The target was V-type ATP synthase subunit F, from Archaea.

Target sequence: MLLRKLMDGCLNLKVAAVGDPVFISGFMLAGAEGFEATSGEEVIKLVRELTESGRYGLVVLPERFVEETKELRSKLIREGRIVPIFAFIPDYTGVKGRRVEELKRSISLAVGAELKL

Starting antibody Fv, numbered sequentially along each chain: VH: QVQLVQSGAEVKKPGASVKVSCKASGYDILKANIHWVRQAPGQGLEWMGRIVPKYDLPKYAPRLQDRVTMTRDTSTSTVYMELSSLRSEDTAVYYCARDEATRGGIDDALAYWGQGTTVTVSS VL: DVVMTQSPLSLPVTLGQPASISCKSSQSLLDDYGYNRLNWFQQRPGQSPRRLIYKASDRSSGVPDRFSGSGSGTDFTLKISRVEAEDVGVYYCMQDVEVPYTFGQGTRLEIK

Here is the predicted structure of the unmutated complex.
Amino acid sequence: MLLRKLMDGCLNLKVAAVGDPVFISGFMLAGAEGFEATSGEEVIKLVRELTESGRYGLVVLPERFVEETKELRSKLIREGRIVPIFAFIPDYTGVKGRRVEELKRSISLAVGAELKL
Amino acid sequence: QVQLVQSGAEVKKPGASVKVSCKASGYDILKANIHWVRQAPGQGLEWMGRIVPKYDLPKYAPRLQDRVTMTRDTSTSTVYMELSSLRSEDTAVYYCARDEATRGGIDDALAYWGQGTTVTVSS
Amino acid sequence: DVVMTQSPLSLPVTLGQPASISCKSSQSLLDDYGYNRLNWFQQRPGQSPRRLIYKASDRSSGVPDRFSGSGSGTDFTLKISRVEAEDVGVYYCMQDVEVPYTFGQGTRLEIK
Repeated sequence: MLLRKLMDGCLNLKVAAVGDPVFISGFMLAGAEGFEATSGEEVIKLVRELTESGRYGLVVLPERFVEETKELRSKLIREGRIVPIFAFIPDYTGVKGRRVEELKRSISLAVGAELKL
Repeated sequence: QVQLVQSGAEVKKPGASVKVSCKASGYDILKANIHWVRQAPGQGLEWMGRIVPKYDLPKYAPRLQDRVTMTRDTSTSTVYMELSSLRSEDTAVYYCARDEATRGGIDDALAYWGQGTTVTVSS
Repeated sequence: DVVMTQSPLSLPVTLGQPASISCKSSQSLLDDYGYNRLNWFQQRPGQSPRRLIYKASDRSSGVPDRFSGSGSGTDFTLKISRVEAEDVGVYYCMQDVEVPYTFGQGTRLEIK
């Protein structure tokens, strides 16, 4: 009965991509779980649920939600929580659609490289 | 008219498992989260956990997380709570309860309750 | 875990008189939107709990206006302006600012 909890440990955390269908599609092709949310309120609720689940090590969001998620992210820091890590990606509307898809793919691949500054 | 109808009373022996159902009607089960709360005889209320039915995302109370599993079946609009390795102190009434979805980002908790399911654990 | 402490635990009240129940939390219940995530439930004998108050002071639909909630941060109060016979039962406060959600011990209201 506890097998899934024992097998998961802390090492095999997933990647969540949260946003509109176009945003999340590229990350889903690279193996992230996609979660559709279109408003700031939907994003905050969903990110809270994903954080509370303990299943995700990385949450990828459109850059436009940086301010709306700020208090949630600050709470995690105050609680000493290391995960999830948040990555904010430029919206495809600020870059040509083809380049946005290439950027999403590149960032998805780099997640496994663990390059932090 | 939101309704949560739970399965009938159960009698179990120590070490067994119980699976209680909560059938939702009057709304789309994917639009609101379902919680489980239990009450031992003569005692207060204990939150056991919650499931997000849309994404199958449970969160369990730490005291119970090694023994509790919450699942859903969207085709029957039903959520389930399974408690394993039952002990006498698990004798309680088990309630499912639904949040009230809001447009303000955070749902209002436990707005609608099921009728309760009595689980008795005895040798 | 957030500890919720109710007082009194037993509350005998004369019909028609006011009643007041205190709930204190071990940490602030203020959420990111400025709401105090404190709820009050009533459980009549033999019944499921019923939510009376949410967000510290908002009355649930169908709840008589003799019930009112107040307080902020860590100190909260449920008041019944004039107790009626149907108000007999156990009252619980609960926080939903963070998981696990936690309840107070309950206050048993009785008519004396």

All structures here were modeled, and every effect on binding is a prediction, not a measurement.

## Mutant 1: heavy N33Y + V52Y

Heavy N33Y + V52Y was compared with the starting design, the first baseline, and its predicted binding was worse. Both original residues met target E49, heavy N33 through a hydrogen bond and heavy V52 by resting against it. With tyrosines in their place, the antibody could not be positioned reliably. Two large rings may have crowded one glutamate, though either mutation could have been responsible. Neither was kept.

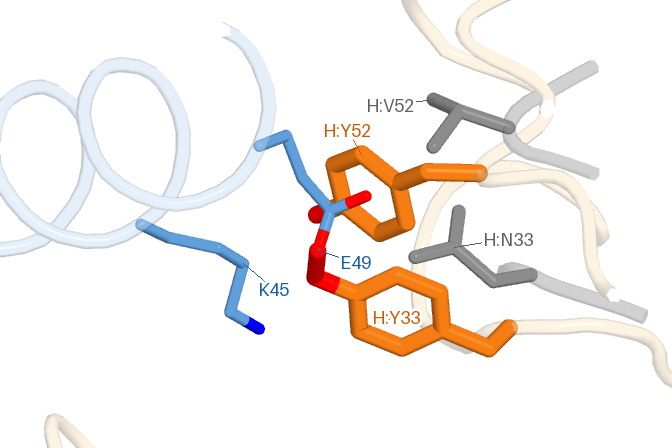
Heavy N33Y + V52Y beside target K45 and E49, with old side chains in gray, new ones in orange and target residues in blue. In every panel, a dashed line is a polar contact in that particular model; some don't hold up in repeat predictions, and the text doesn't count them.

## Mutant 2: heavy R103K + G105P

Built from the same baseline, heavy R103K + G105P was predicted to be the stronger binder. Heavy 103 only grazed target E41, whether arginine or lysine. Heavy G105 had hardly engaged the target, but proline settled against target I44 and made a backbone hydrogen bond to target R48. Nearby, heavy T102 and G104 gained backbone hydrogen bonds to target K45.

Proline restricts a backbone that glycine leaves flexible, so it may have held CDR-H3 in a shape that fitted this helix, although its effect was not isolated. This mutant became the baseline.

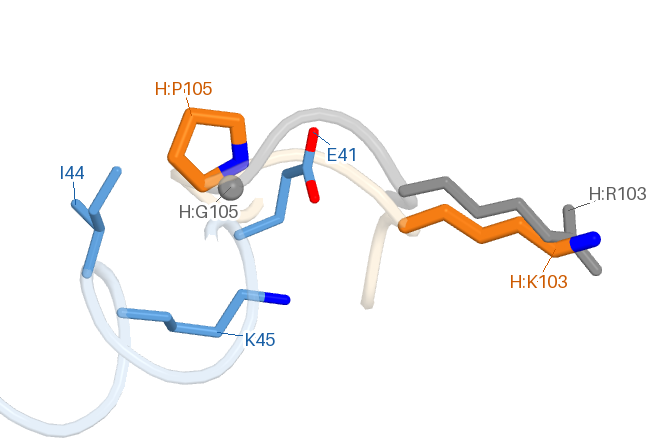
Heavy R103K + G105P with target E41, I44 and K45.

## Mutant 3: heavy Y55R + P105W

Heavy Y55R + P105W lost a great deal of predicted affinity and was dropped. In the baseline, heavy Y55 lay against target F35 and L46, and heavy P105 against target I44. The mutant had no dependable bound arrangement. Arginine plausibly suited the hydrophobic patch poorly, while tryptophan added bulk and removed proline's constraint on the loop.

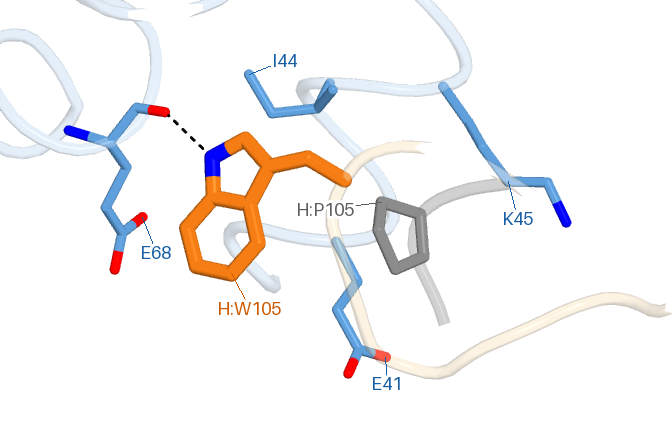
Heavy P105W with target E41, I44, K45 and E68.

## Mutant 4: heavy Y55R + P105E

Set against the baseline, heavy Y55R + P105E was predicted to bind far worse. It replaced the same two residues that touched hydrophobic target side chains, and again its placement was uncertain. Tryptophan's bulk could not explain this result. The shared arginine, the missing proline or the new glutamate might, and the baseline stayed as it was.

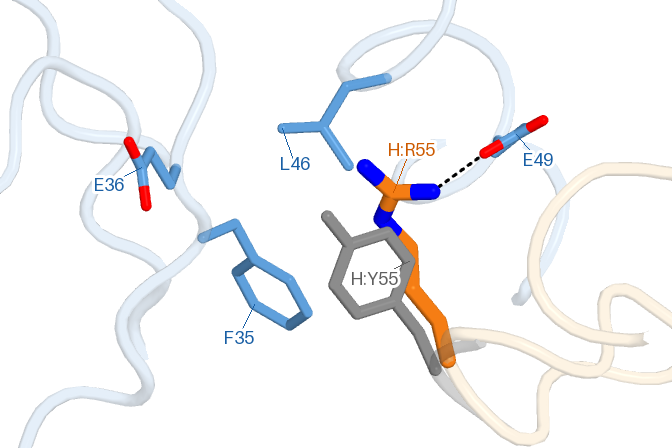
Heavy Y55R with target F35, E36, L46 and E49.

## Mutant 5: heavy K54I + D107R

Adding heavy K54I + D107R to the baseline gave a much weaker predicted binder, which was set aside. Heavy K54 had no consistent partner at this stage, whereas heavy D107 lay against target K45 and formed a salt bridge with it. The new contacts could not be established, but a positive arginine facing that lysine would probably turn attraction into repulsion.

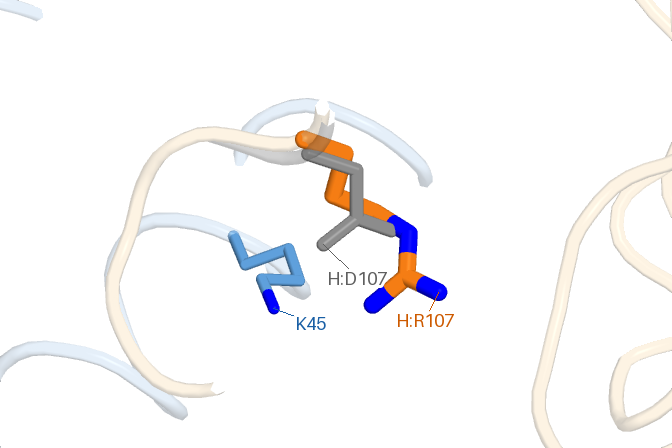
Heavy D107R, laid onto the baseline's pose, with target K45.

## Mutant 6: heavy L57K + I106E

Computed affinity fell sharply with heavy L57K + I106E, so neither mutation was retained. Heavy L57 had nestled among target E49, S53 and Y56, and heavy I106 had leaned on target R48. Lysine near a glutamate and glutamate near an arginine look complementary, yet no trustworthy complex emerged. Long charged side chains also offer hydrocarbon surface, which the original nonpolar residues may have covered better.

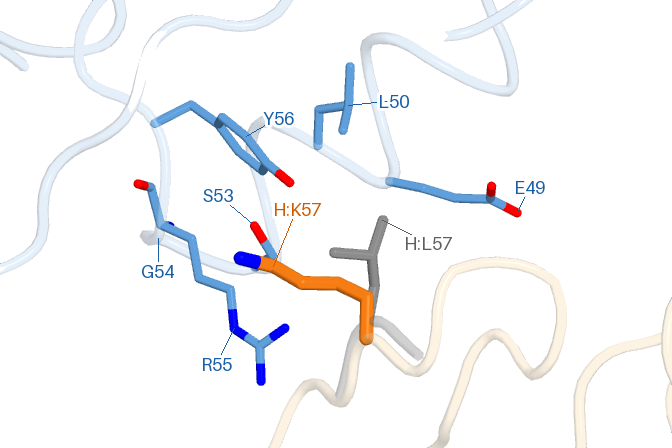
Heavy L57K, laid onto the baseline's pose, with target E49, L50, S53, G54, R55 and Y56.

## Mutant 7: heavy Y55F + light E98Y

Heavy Y55F + light E98Y was weighed against the baseline, and its modeled binding was far worse. Phenylalanine preserved the ring that had met target F35 and L46, removing only a hydroxyl. Light E98Y removed a negative charge close to target E79, which might have seemed helpful. Those contacts did not explain the loss, and the mutant's own were too uncertain to read. The baseline stood.

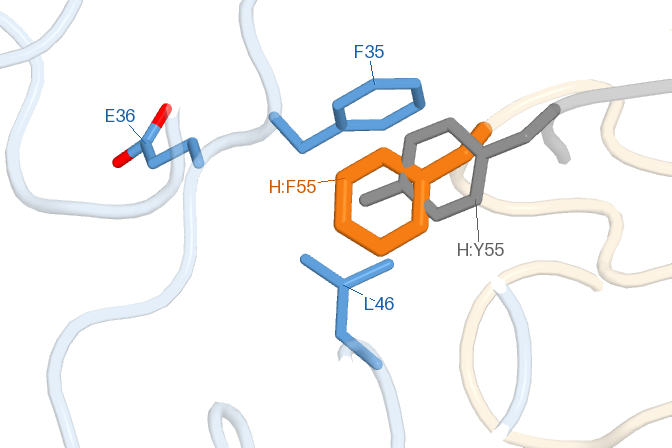
Heavy Y55F with target F35, E36 and L46.

## Mutant 8: heavy P58L + K59F

Made from the baseline, heavy P58L + K59F was the stronger binder in the predictions. Heavy K59 had only brushed target E52, while phenylalanine spread across target E49, E52 and S53. Its flat ring may have covered the helix better than a flexible lysine. At heavy 58, proline's packing against target R55 gave way to a backbone hydrogen bond with that residue.

Elsewhere, heavy R50 gained a salt bridge to target E49, heavy K54 gained one to target E42, and heavy L57 reached target F35. Backbone hydrogen bonds from heavy D56, G104 and P105 to target R55, K45 and R48, respectively, disappeared. The pair seemed to have resettled the interface, and both mutations entered the baseline.

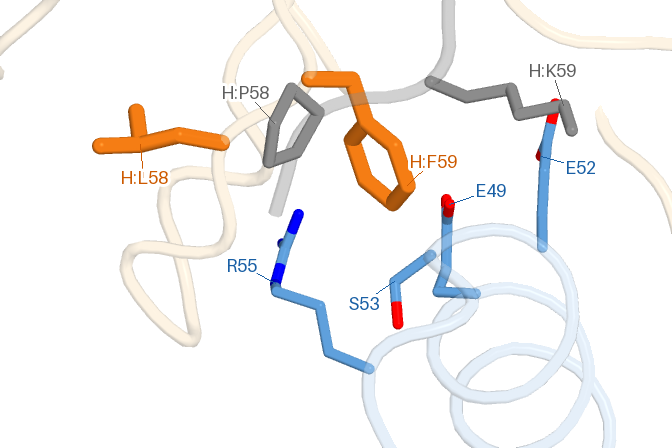
Heavy P58L + K59F with target E49, E52, S53 and R55.

## Mutant 9: heavy R50E

Heavy R50E gave up much of the predicted affinity and was discarded. The arginine had formed salt bridges with target E49 and E52, neighbors on one face of a helix. Glutamate left the antibody without a convincing position on the target, consistent with losing those bridges and bringing another negative charge to an acidic patch.

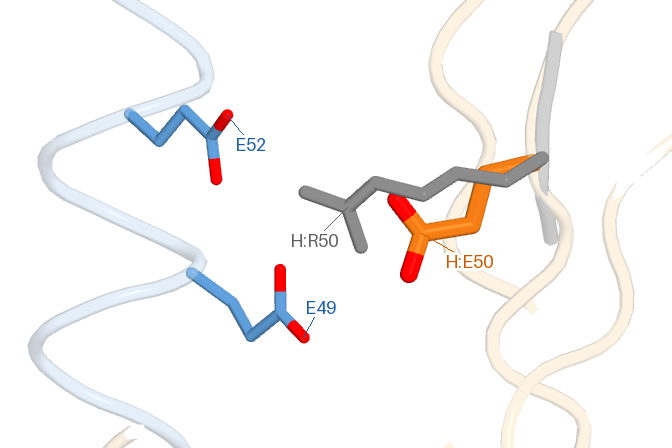
Heavy R50E, laid onto the baseline's pose, with target E49 and E52.

## Mutant 10: heavy R50P

Compared with the baseline, heavy R50P was also predicted to bind far worse and was not kept. Its binding geometry was unresolved, but an uncharged proline cannot form salt bridges with target E49 and E52. The loss of arginine was therefore the simplest explanation for both results at this position, although proline may also have distorted the backbone.

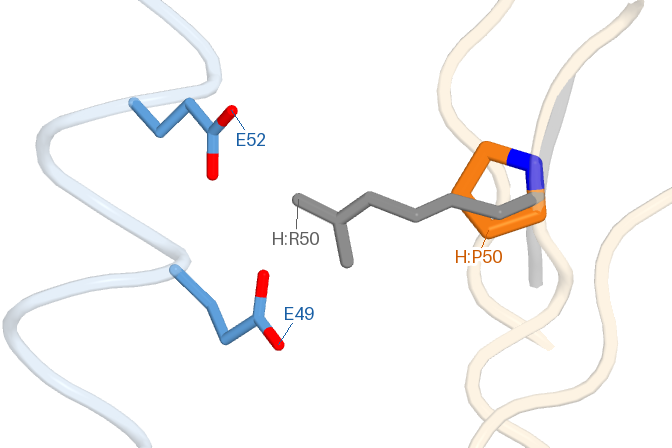
Heavy R50P, laid onto the baseline's pose, with target E49 and E52.

## Mutant 11: heavy K54F

Introducing heavy K54F into the baseline produced a much weaker predicted binder. Since mutant 8, this lysine had paired with target E42. Phenylalanine offered no charge for that salt bridge, and the mutant could not be placed with confidence. The lysine stayed, and its apparent importance suggested that heavy K54I might have contributed to the loss in mutant 5.

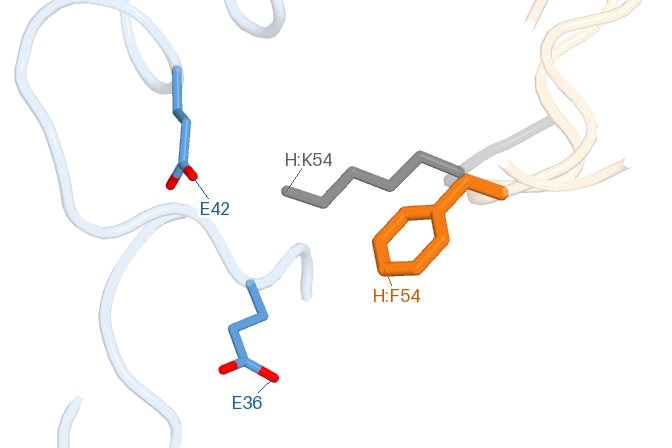
Heavy K54F with target E36 and E42.

## Mutant 12: heavy T102R + I106L

Heavy T102R + I106L kept about the same predicted affinity. Heavy 102 retained its backbone hydrogen bond to target K45, and leucine at heavy 106 rested on target R48 as isoleucine had. Preserving those interactions probably made the pair tolerable. Heavy G104 gained a backbone hydrogen bond to target E41 without an evident net benefit, and the baseline was unchanged.

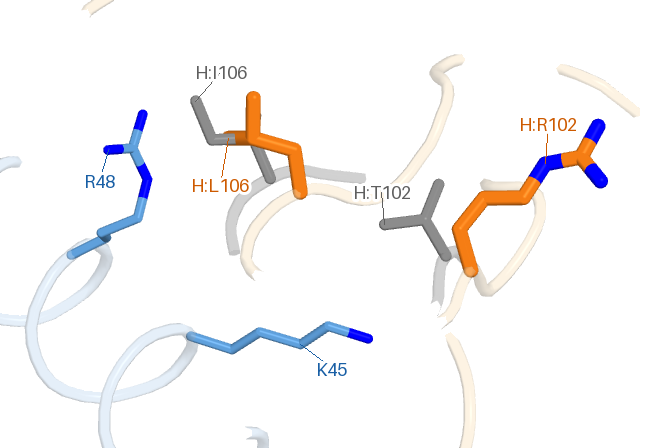
Heavy T102R + I106L with target K45 and R48.

## Mutant 13: light D32E

Light D32E was assessed against the baseline, and its computed binding was better. Aspartate had formed a salt bridge with target R48 and touched target K75. Glutamate formed salt bridges with both and lay along target E71, L72 and K75, while heavy D107 gained packing against target K45. With the charge unchanged, the extra methylene probably supplied the reach to engage both basic residues. This mutant became the baseline.

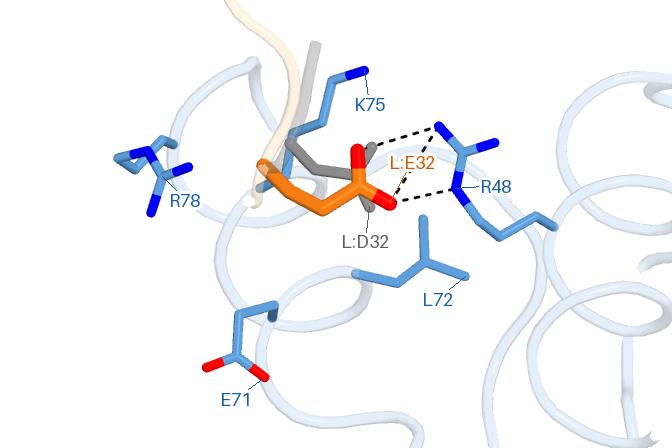
Light D32E with target R48, E71, L72, K75 and R78.

## Mutant 14: heavy L58V + P105E

Derived from the updated baseline, heavy L58V + P105E was predicted to be by far the weaker binder. Heavy 58 lost its backbone hydrogen bond to target R55 and only skimmed that residue. Heavy F59 lost contact with target E49 and S53, and light V99 lost its backbone hydrogen bond to target E52. Glutamate at heavy 105 still touched target I44, but put a charge where proline had offered a nonpolar ring. Either mutation could have loosened the fit, and both were dropped.

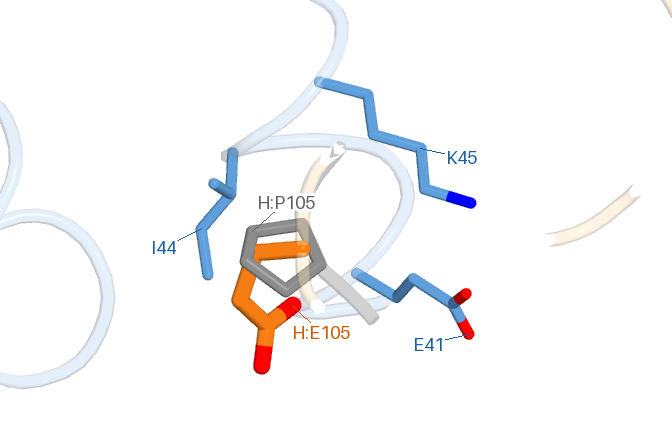
Heavy P105E with target E41, I44 and K45.

## What the predictions favored

The best design was mutant 13, carrying heavy P58L + K59F + R103K + G105P + light D32E. It was predicted to bind far better than the start, with a confidently modeled interface.

Final sequence: VH: QVQLVQSGAEVKKPGASVKVSCKASGYDILKANIHWVRQAPGQGLEWMGRIVPKYDLLFYAPRLQDRVTMTRDTSTSTVYMELSSLRSEDTAVYYCARDEATKGPIDDALAYWGQGTTVTVSS VL: DVVMTQSPLSLPVTLGQPASISCKSSQSLLDEYGYNRLNWFQQRPGQSPRRLIYKASDRSSGVPDRFSGSGSGTDFTLKISRVEAEDVGVYYCMQDVEVPYTFGQGTRLEIK

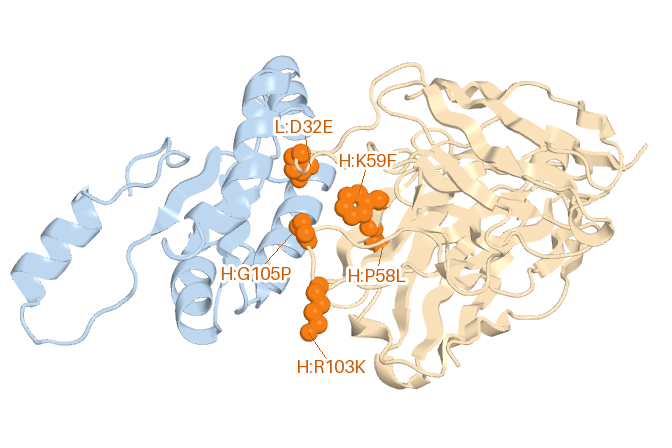
The final complex, with the target in pale blue, the antibody in pale orange and side chains that differ from the start as orange spheres.

The predictions favored charges matched to each part of the target. Single mutations gave the clearest support: arginine at heavy 50 for target E49 and E52, lysine at heavy 54 for target E42, and glutamate over aspartate at light 32 for target R48 and K75.

Paired mutations gave less direct support for an acid at heavy 107 facing target K45, and for close packing around the salt bridges. That meant tyrosine at heavy 55, which in the final design covered target F35 and L46 and hydrogen-bonded to the backbone of target E36. It also meant leucines at heavy 57 and 58, phenylalanine at heavy 59 across the helix, proline at heavy 105 on target I44, and isoleucine or leucine at heavy 106 on target R48.

The predictions disfavored removing or reversing the matched charges, and mutants that put charges at heavy 55, 57, 105 or 106 all fared poorly. Beside target E49, they preferred the compact heavy N33 and V52 to a pair of bulky rings.